A phenylalanine, flanked by aliphatic side chains and bordered by charged loops, marks the binding site on LexA repressor 2 from Xanthomonas campestris pv. campestris. The variants below are edits of a 78-residue helical minibinder, each compared with the running best. All structures and binding effects are computed; none is measured at the bench.

Target sequence: MGLTDTQQAILALIAERIETDGVPPSQTEIARAFGFKGVRAAQYHLEALEQAGAIRRVPGQARGIRLAGAAAHARAAPAEEPVRDDVLRLPVLGRVAAGLPIGADIGSDDFVVLDRVFFSPSPDYLLKVQGDSMRDEGIFNGDLIGVHRTRDARSGQIVVARIDEEITVKLLKIGKDRIRLLPRNPDYAPIEVLPDQDFAIEGLYCGLLRPNR

Starting binder sequence: SPVPEPEFLAEIERQLAVARAAVARFPGSERLRRLLEQLERIYARAREADTPAERWILRIQHRRFKEDTELLVRRVEQ

Predicted structure:
């Protein structure tokens, strides 16, 4: 197919949503998932998918996207393909997108395809690391870390956390009367979570990739 | 000795009911099932929490979970 990487990712999202949730995504959800400013960018890609015969759209329906052609055939009668259950297609996110609620857009124009065996638990996205505060855990500036989206984190886990509007990757320490985010680099001070801060756990670190750069 | 906070536990129980209803309406949604599992773990921890910091982080986690659940249910219904 003559589809861009972004268009292939949108098609995969449509297929995943139909399989997992029983309904296709709306154009608004596609725009949010891929970080588009509005639905017009999603419409552009959907038109390309429709012209390529990968989808059909039912006019007048918010959830009228249907798989078509090879994509519909593959879902109905899987062909001989590499083991798809072993493979993850993960969006690469920056700090701002990593802090969004689960129902909000997590989209990106960039995706990485990974063997799922290298991560536990399975990541939902990759986060590009800025800085070296976790150096002694082997996490360096420019690394892509796997993040499992969950609110359920325990003391001793490396988390992606939000304090006010800042996303950070640190070791979570829950003491008796205080919560700290610990760097793994002596050049950085621990962050004490204060009661008047807007604090959230956004996910768990579950592995990393280091592109050759 | 630690005492569970009845109002907080009752609020989690109400949210569990919402999440369970959503899973029943959309049984094919792995994302809803994962949220329910997370909320069930938060509830279990809240019943056993015996330090101020553990109670504090669990309240934060639950508040964010409510936001996540509301958005996901709205998206699935669209």
């Amino acid at each position: 197919m003559g589809l861009t990487d972004t268009q292939q990712a949108i098609l995969a999202l449509i297929a995943e949503r139909i399989e997992t949730d029983g309904v296709p995504p709306s154009q608004t959800e596609i725009a949010r998932a891929f970080g588009f400013k509005g639905v017009r960018a999603a419409q552009y890609h959907l038109e390309a998918l429709e012209q390529a015969g990968a989808i059909r759209r039912v006019p007048g329906q918010a959830r009228g996207i249907r798989l078509a052609g090879a994509a519909a055939h593959a879902r109905a009668a899987p062909a001989e393909e590499p083991v798809r259950d072993d493979v993850l297609r993960l969006p690469v996110l920056g700090r701002v997108a990593a802090g969004l609620p689960i129902g909000a857009d997590i989209g990106s124009d960039d995706f990485v395809v990974l063997d799922r065996v290298f991560f536990s638990p399975s990541p939902d996205y990759l986060l590009k690391v800025q800085g070296d505060s976790m150096r002694d855990e082997g996490i360096f500036n420019g690394d892509l870390i796997g993040v499992h989206r969950t609110r359920d984190a325990r003391s001793g886990q490396i988390v992606v956390a939000r304090i006010d509007e800042e996303i950070t990757v640190k070791l979570l320490k829950i003491g008796k009367d205080r919560i700290r985010l610990l760097p793994r680099n002596p050049d950085y001070a621990p962050i004490e979570v204060l009661p008047d801060q807007d604090f959230a756990i956004e996910g768990l670190y579950c592995g990393l990739l280091r592109p050759n750069r | 000795s630690p005492v569970p906070e009845p109002e907080f536990l009752a609020e989690i129980e109400r949210q569990l009911a919402v999440a369970r209803a959503a899973v029943a309406r959309f049984p094919g949604s792995e994302r809803l099932r994962r949220l329910l599992e997370q909320l069930e773990r938060i509830y279990a921890r809240a019943r056993e929490a015996d330090t101020p910091a553990e109670r504090w982080i669990l309240r934060i986690q639950h508040r964010r979970f409510k936001e996540d659940t509301e958005l996901l249910v709205r998206r699935v219904e669209q």

## Variant 1: Arg41→Lys

Binder Arg41, on helix 2, forms a salt bridge with target Asp152. With Arg41→Lys, predicted affinity is essentially unchanged, and the starting design remains the running best. Lysine packs against Asp152 without the bridge, suggesting that this particular pairing is dispensable.

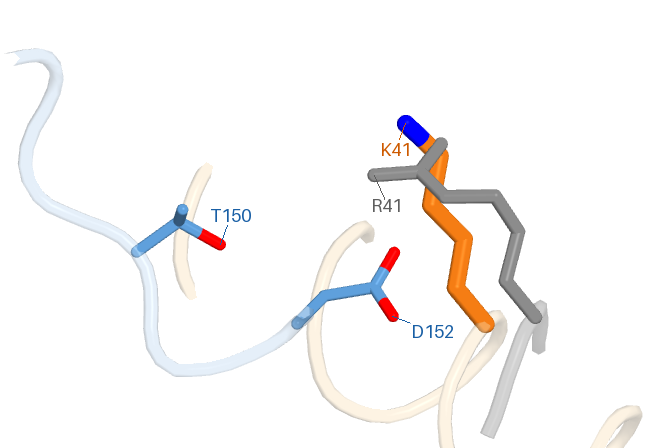
Arg41→Lys, with the old side chain in gray, the new one in orange, and target Thr150 and Asp152 in blue. These views use one predicted model apiece and draw its polar contacts as dashes; the description keeps to bonds found in a majority of the models.

## Variant 2: Ile60→Phe

Ile60→Phe enlarges a helix 3 residue that rests on target Phe199. The calculation disfavors it. No reliable pose emerges, but the space beside Phe199 may be too tight for another ring.

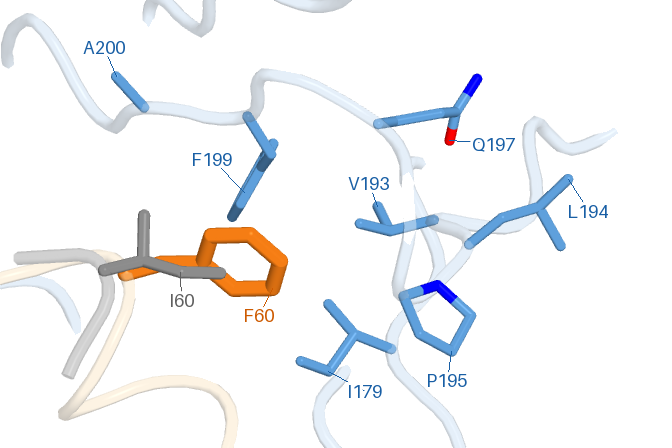
Ile60→Phe among target residues including Ile179, Pro195 and Phe199.

## Variant 3: Positions 45, 61, 64 and 75

Arg45→Phe, Gln61→Val, Arg64→Tyr and Arg75→Leu are made together. Binder Arg45 and Arg64 pair with target Asp152 and Asp198, respectively, while Gln61 hydrogen-bonds to the backbone of target Arg151 and Ala153, and Arg75 makes a backbone hydrogen bond with target Arg63. Computed binding goes down, and the pose is uncertain. Lost polar contacts are a plausible cause, though no single edit can be blamed.

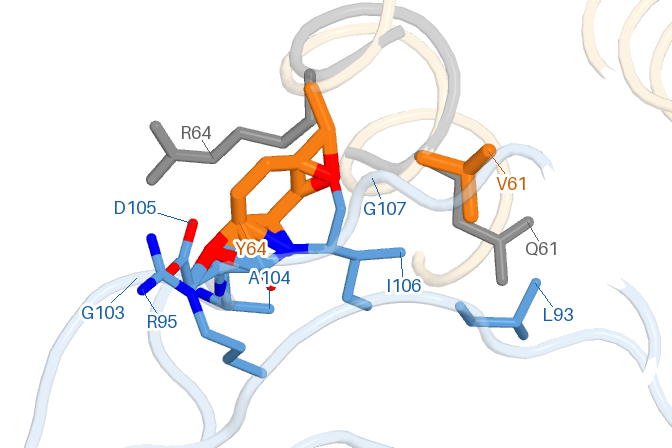
Arg64→Tyr and Gln61→Val near target Leu93, Arg95 and Gly103 to Gly107, with the old binder overlaid on the new pose.

## Variant 4: Leu35→Tyr

Binder Leu35, on helix 2, has no consistent target contact. Predicted affinity falls with Leu35→Tyr. The binder cannot be placed with confidence, and the contacts offer no explanation.

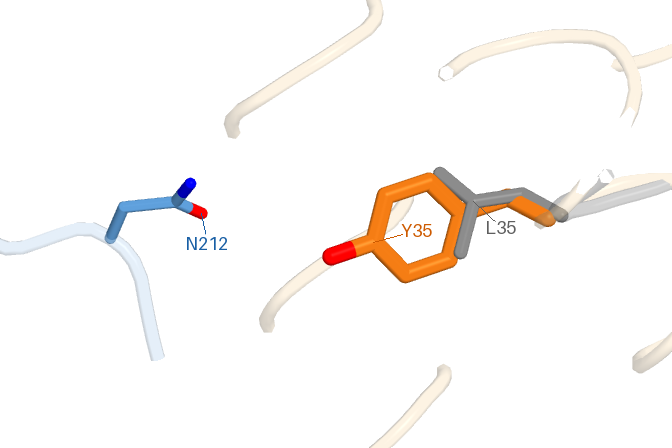
Leu35→Tyr near target Asn212, with the old binder overlaid on the new pose.

## Variant 5: Positions 57, 64, 76 and 77

Ile57→Val, Arg64→Trp, Val76→Asn and Glu77→Trp all alter helix 3. Binder Ile57 sits against target Leu172, Ile174, Ile179 and Phe199, Arg64 pairs with target Asp198, and the other two only graze the target. The combination is disfavored by the calculation and yields no dependable pose. Reduced hydrophobic packing and the lost charge could both contribute.

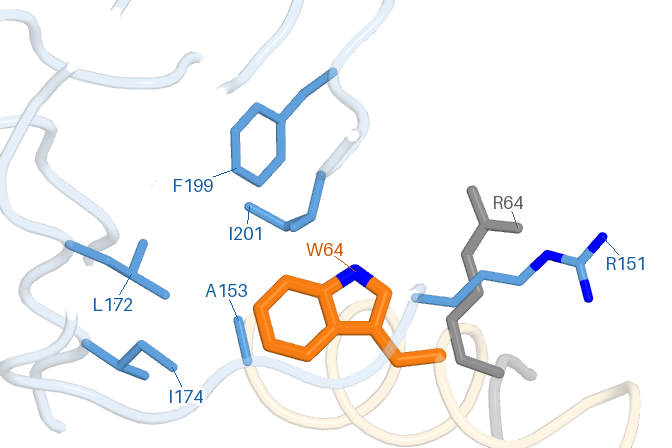
Arg64→Trp with target Arg151, Phe199, Ile201 and neighbors, the old binder overlaid on the new pose.

## Variant 6: Trp56→Leu

Trp56→Leu shrinks a helix 3 residue that covers target Ile179, Val193, Leu194 and Pro195. Predicted affinity probably falls. The new contacts are unresolved, but leucine may be too small to span this patch.

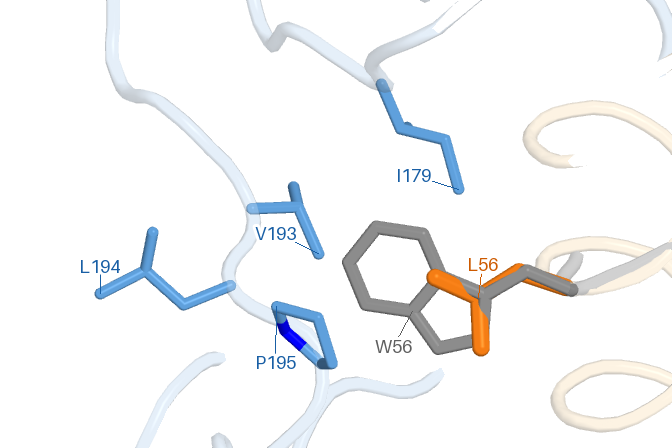
Trp56→Leu beside target Ile179, Val193, Leu194 and Pro195.

## Variant 7: Ile57→Phe

Ile57→Phe changes the helix 3 residue facing target Leu172, Ile174, Ile179 and Phe199. Predicted affinity rises sharply, and this variant becomes the running best. The ring keeps those contacts and also reaches target Ala153 and Ile201, so it likely fills a hydrophobic pocket that isoleucine only partly occupies. The gain comes despite a lost salt bridge between binder Arg63 and target Asp198.

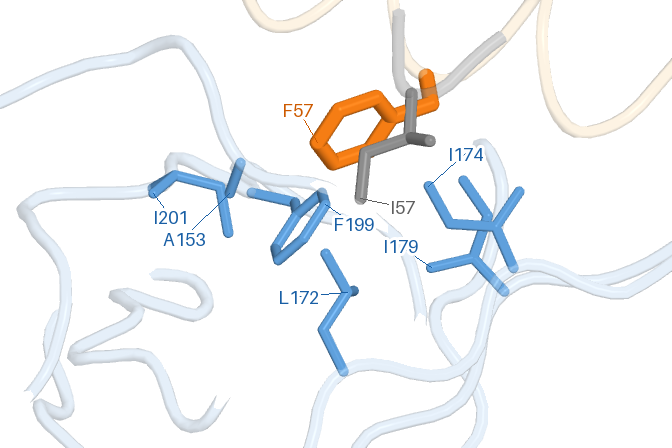
Ile57→Phe among target Ala153, Leu172, Ile174, Ile179, Phe199 and Ile201.

## Variant 8: Leu71→Glu

Leu71→Glu puts a charge at a helix 3 position with no steady target contact in the running best. Computed binding holds level, and the edit is not kept. Although the pose shifts, glutamate also finds no partner, which may explain the indifference.

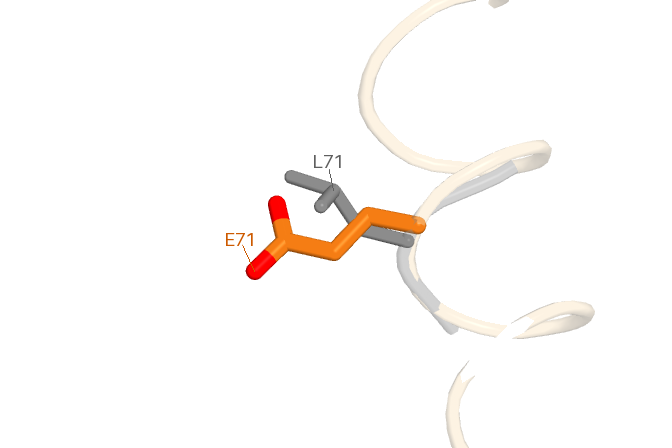
Leu71→Glu, with the old binder overlaid on the new pose and no target residue close enough to draw.

## Variant 9: Ser29→Arg

Binder Ser29 lies in a loop and makes no lasting target contact. Ser29→Arg leaves predicted affinity about the same and is set aside. The arginine only brushes target Glu16, apparently too loosely for the opposite charges to matter.

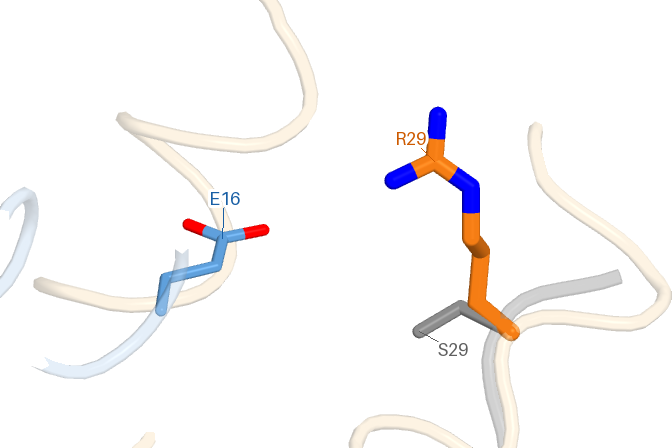
Ser29→Arg near target Glu16, with the old binder overlaid on the new pose.

## Variant 10: Positions 51, 65, 71 and 76

Thr51→Ala, in a loop, is combined with Phe65→Asn, Leu71→Glu and Val76→Leu on helix 3. Binder Thr51 touches target Lys176 and Phe65 rests on target Arg151, while the other two lack steady contacts. Computed binding goes up, and all four edits enter the running best.

In a shifted pose, binder Ala51 and Pro52 both meet Lys176, Asn65 only grazes Arg151, and Leu76 reaches target Val23. Binder Arg64 also gains a hydrogen bond to the backbone of target Phe199. Better overall seating may be responsible, but this variant isolates no edit.

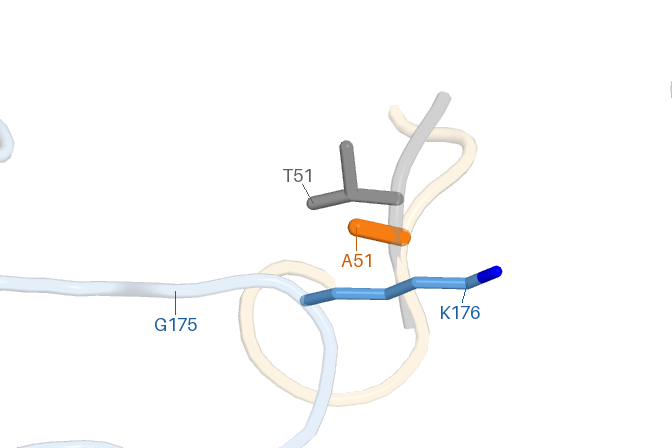
Thr51→Ala beside target Gly175 and Lys176, with the old binder overlaid on the new pose.

## Variant 11: Pro52→Trp

Binder Pro52 begins helix 3 and lies against target Lys176. Pro52→Trp is strongly disfavored by the calculation, leaving no well-defined pose. Proline suits the first turn of a helix, and a bulky indole may disturb that turn or crowd the target loop.

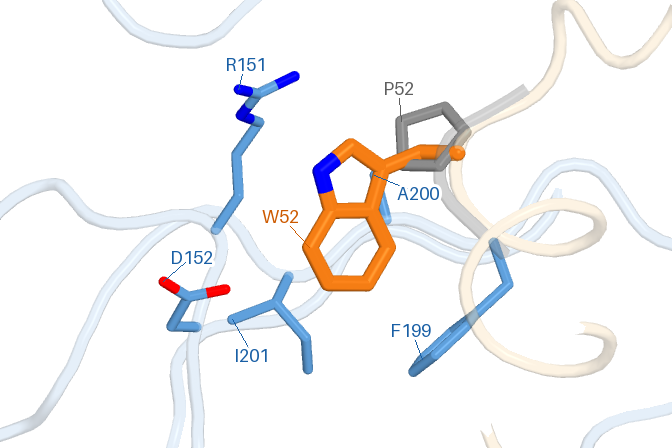
Pro52→Trp with target Arg151, Asp152 and Phe199 to Ile201, the old binder overlaid on the new pose.

## Variant 12: Arg64→Gly

Arg64→Gly removes a helix 3 side chain that lies along target Arg151 and Ala200, pairs with Asp198 and hydrogen-bonds to the Phe199 backbone. Predicted affinity falls. The pose shifts, and glycine retains only a glancing contact with Arg151. Both the lost interactions and glycine's poor helix propensity may contribute.

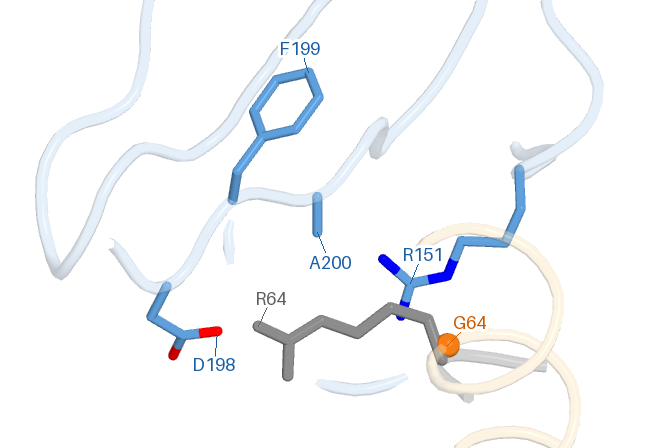
Arg64→Gly beside target Arg151, Asp198, Phe199 and Ala200.

## Variant 13: Positions 13, 31, 38 and 64

Glu13→Arg, Arg31→Glu, Gln38→Arg and Arg64→His span all three helices. Binder Glu13 has no steady target contact, Arg31 lies near the like-charged target Arg149, Gln38 touches target Thr150, and Arg64 pairs with target Asp198. Computed binding goes down.

In the altered pose, binder Arg38 hydrogen-bonds to Thr150, while His64 still meets target Arg151 and Ala200 but makes no polar link to Asp198 or Phe199. Binder Arg34 also loses its salt bridge to target Asp124. These losses may outweigh the gains, though the edits cannot be separated.

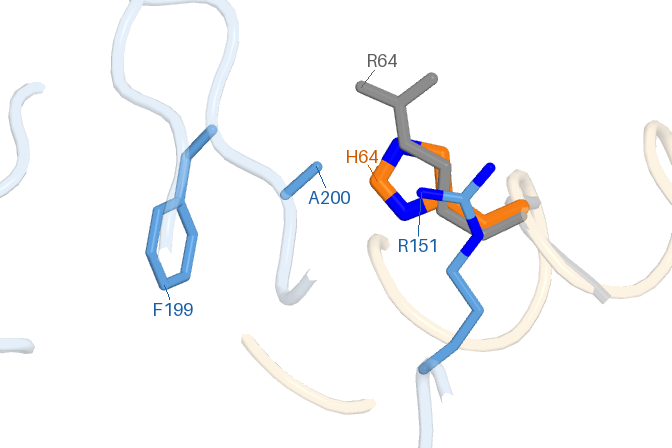
Arg64→His beside target Arg151, Phe199 and Ala200, with the old binder overlaid on the new pose.

## Variant 14: Glu54→Ile

Glu54→Ile replaces a helix 3 residue that skims target Ile174 and Gly175. The calculation shows no clear preference, so the running best stands. Isoleucine packs against Ile174 in a shifted pose, perhaps too near the pocket's rim to add much.

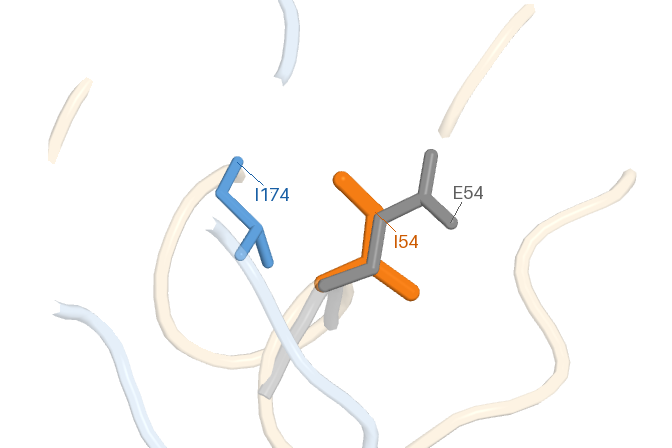
Glu54→Ile beside target Ile174.

## Variant 15: Leu76→Val

Leu76→Val reverses an earlier edit late in helix 3, where leucine touches target Val23. Predicted affinity scarcely moves, and leucine is retained. Valine loses the contact, which suggests that it contributes little to the gain in variant 10.

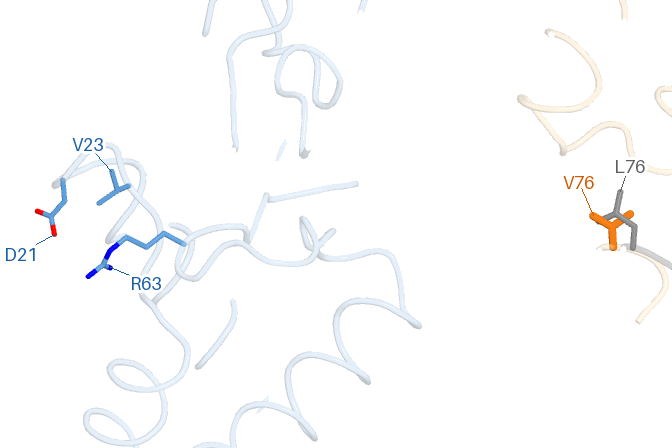
Leu76→Val near target Asp21, Val23 and Arg63.

## Variant 16: Arg64→Tyr

Arg64→Tyr, now made alone, replaces the binder residue that engages target Arg151, Asp198, Phe199 and Ala200. Computed binding is about unchanged, and arginine stays. Tyrosine preserves the packing against Arg151 and Ala200 and hydrogen-bonds to Asp198. Packing plus a polar link therefore seems sufficient here, even without a positive charge.

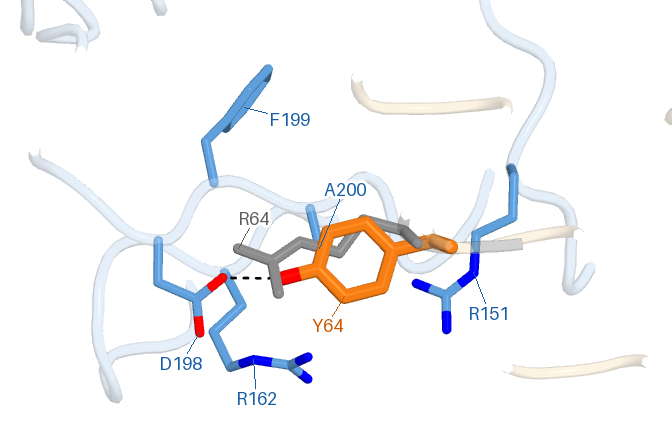
Arg64→Tyr among target Arg151, Arg162, Asp198, Phe199 and Ala200.

## Variant 17: Gln61→Trp

Binder Gln61, midway along helix 3, contacts target Arg151 and Ile201 and hydrogen-bonds to the Ile201 backbone. Gln61→Trp is neutral in the calculation and is not carried forward. The pose shifts and the indole settles against target Arg151 and Asp152, possibly offsetting the lost hydrogen bond.

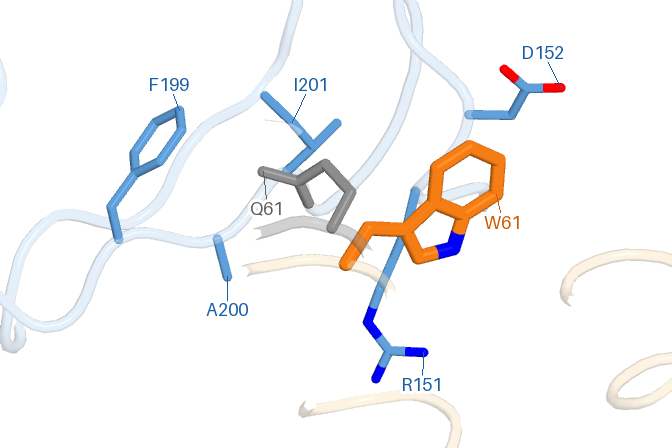
Gln61→Trp beside target Arg151, Asp152 and Phe199 to Ile201.

## Variant 18: Gln61→Ala

Gln61→Ala trims the same glutamine, with its contacts to target Arg151 and Ile201, to a methyl group. The edit is favored by the calculation and joins the running best. Alanine touches only Arg151, but the pose shifts and helix 2 gains packing: binder Leu35, Gln38 and Ile42 meet target Ile102, Arg151 and Asp152, respectively. A small, helix-favoring residue may permit better seating, although the tolerance of tryptophan argues against a simple size limit.

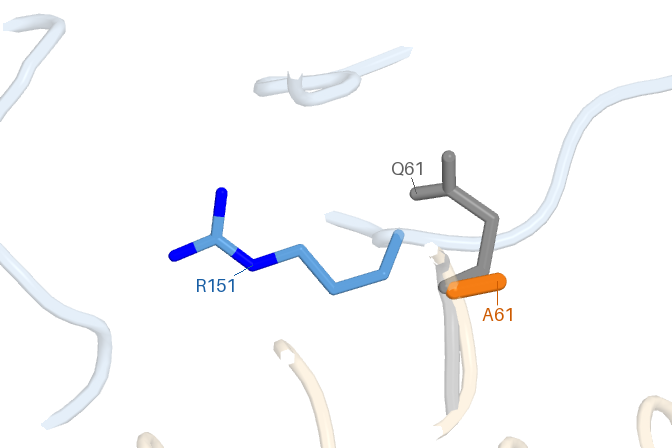
Gln61→Ala beside target Arg151, with the old binder overlaid on the new pose.

## The resulting design

Variant 18 is the overall best, with predicted affinity far above that of the start and a confidently modelled interface. It carries Thr51→Ala, Ile57→Phe, Gln61→Ala, Phe65→Asn, Leu71→Glu and Val76→Leu.

Final binder sequence: SPVPEPEFLAEIERQLAVARAAVARFPGSERLRRLLEQLERIYARAREADAPAERWFLRIAHRRNKEDTEELVRRLEQ

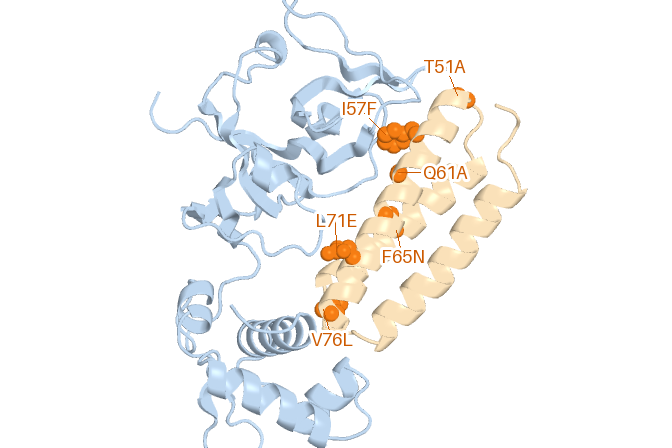
The final complex, with the target in pale blue, the binder in pale orange and side chains that differ from the start as orange spheres.

The predictions favor a binder whose helix 3 covers the hydrophobic surface around target Phe199. This calls for phenylalanine at binder position 57 to fill the pocket, isoleucine at 60, and probably tryptophan at 56. Alanine is preferred at 61, and proline at 52 beside target Lys176. Position 64 suits a long side chain, arginine or tyrosine, that both packs and makes a polar contact with target Asp198. Around this core, the model pairs binder Arg34 with target Asp124, binder Arg41 and Arg45 with target Asp152, and binder Asp68 with target Arg151, although only position 41 is varied alone, and it accepts lysine.

The predictions argue against tryptophan at 52, phenylalanine at 60, tyrosine at 35, glycine at 64, and replacing several polar contacts at once. Single edits at the peripheral positions 29, 54, 71 and 76 change little. Among the single edits, added bulk is favored only at 57, where the target appears to have a pocket to receive it.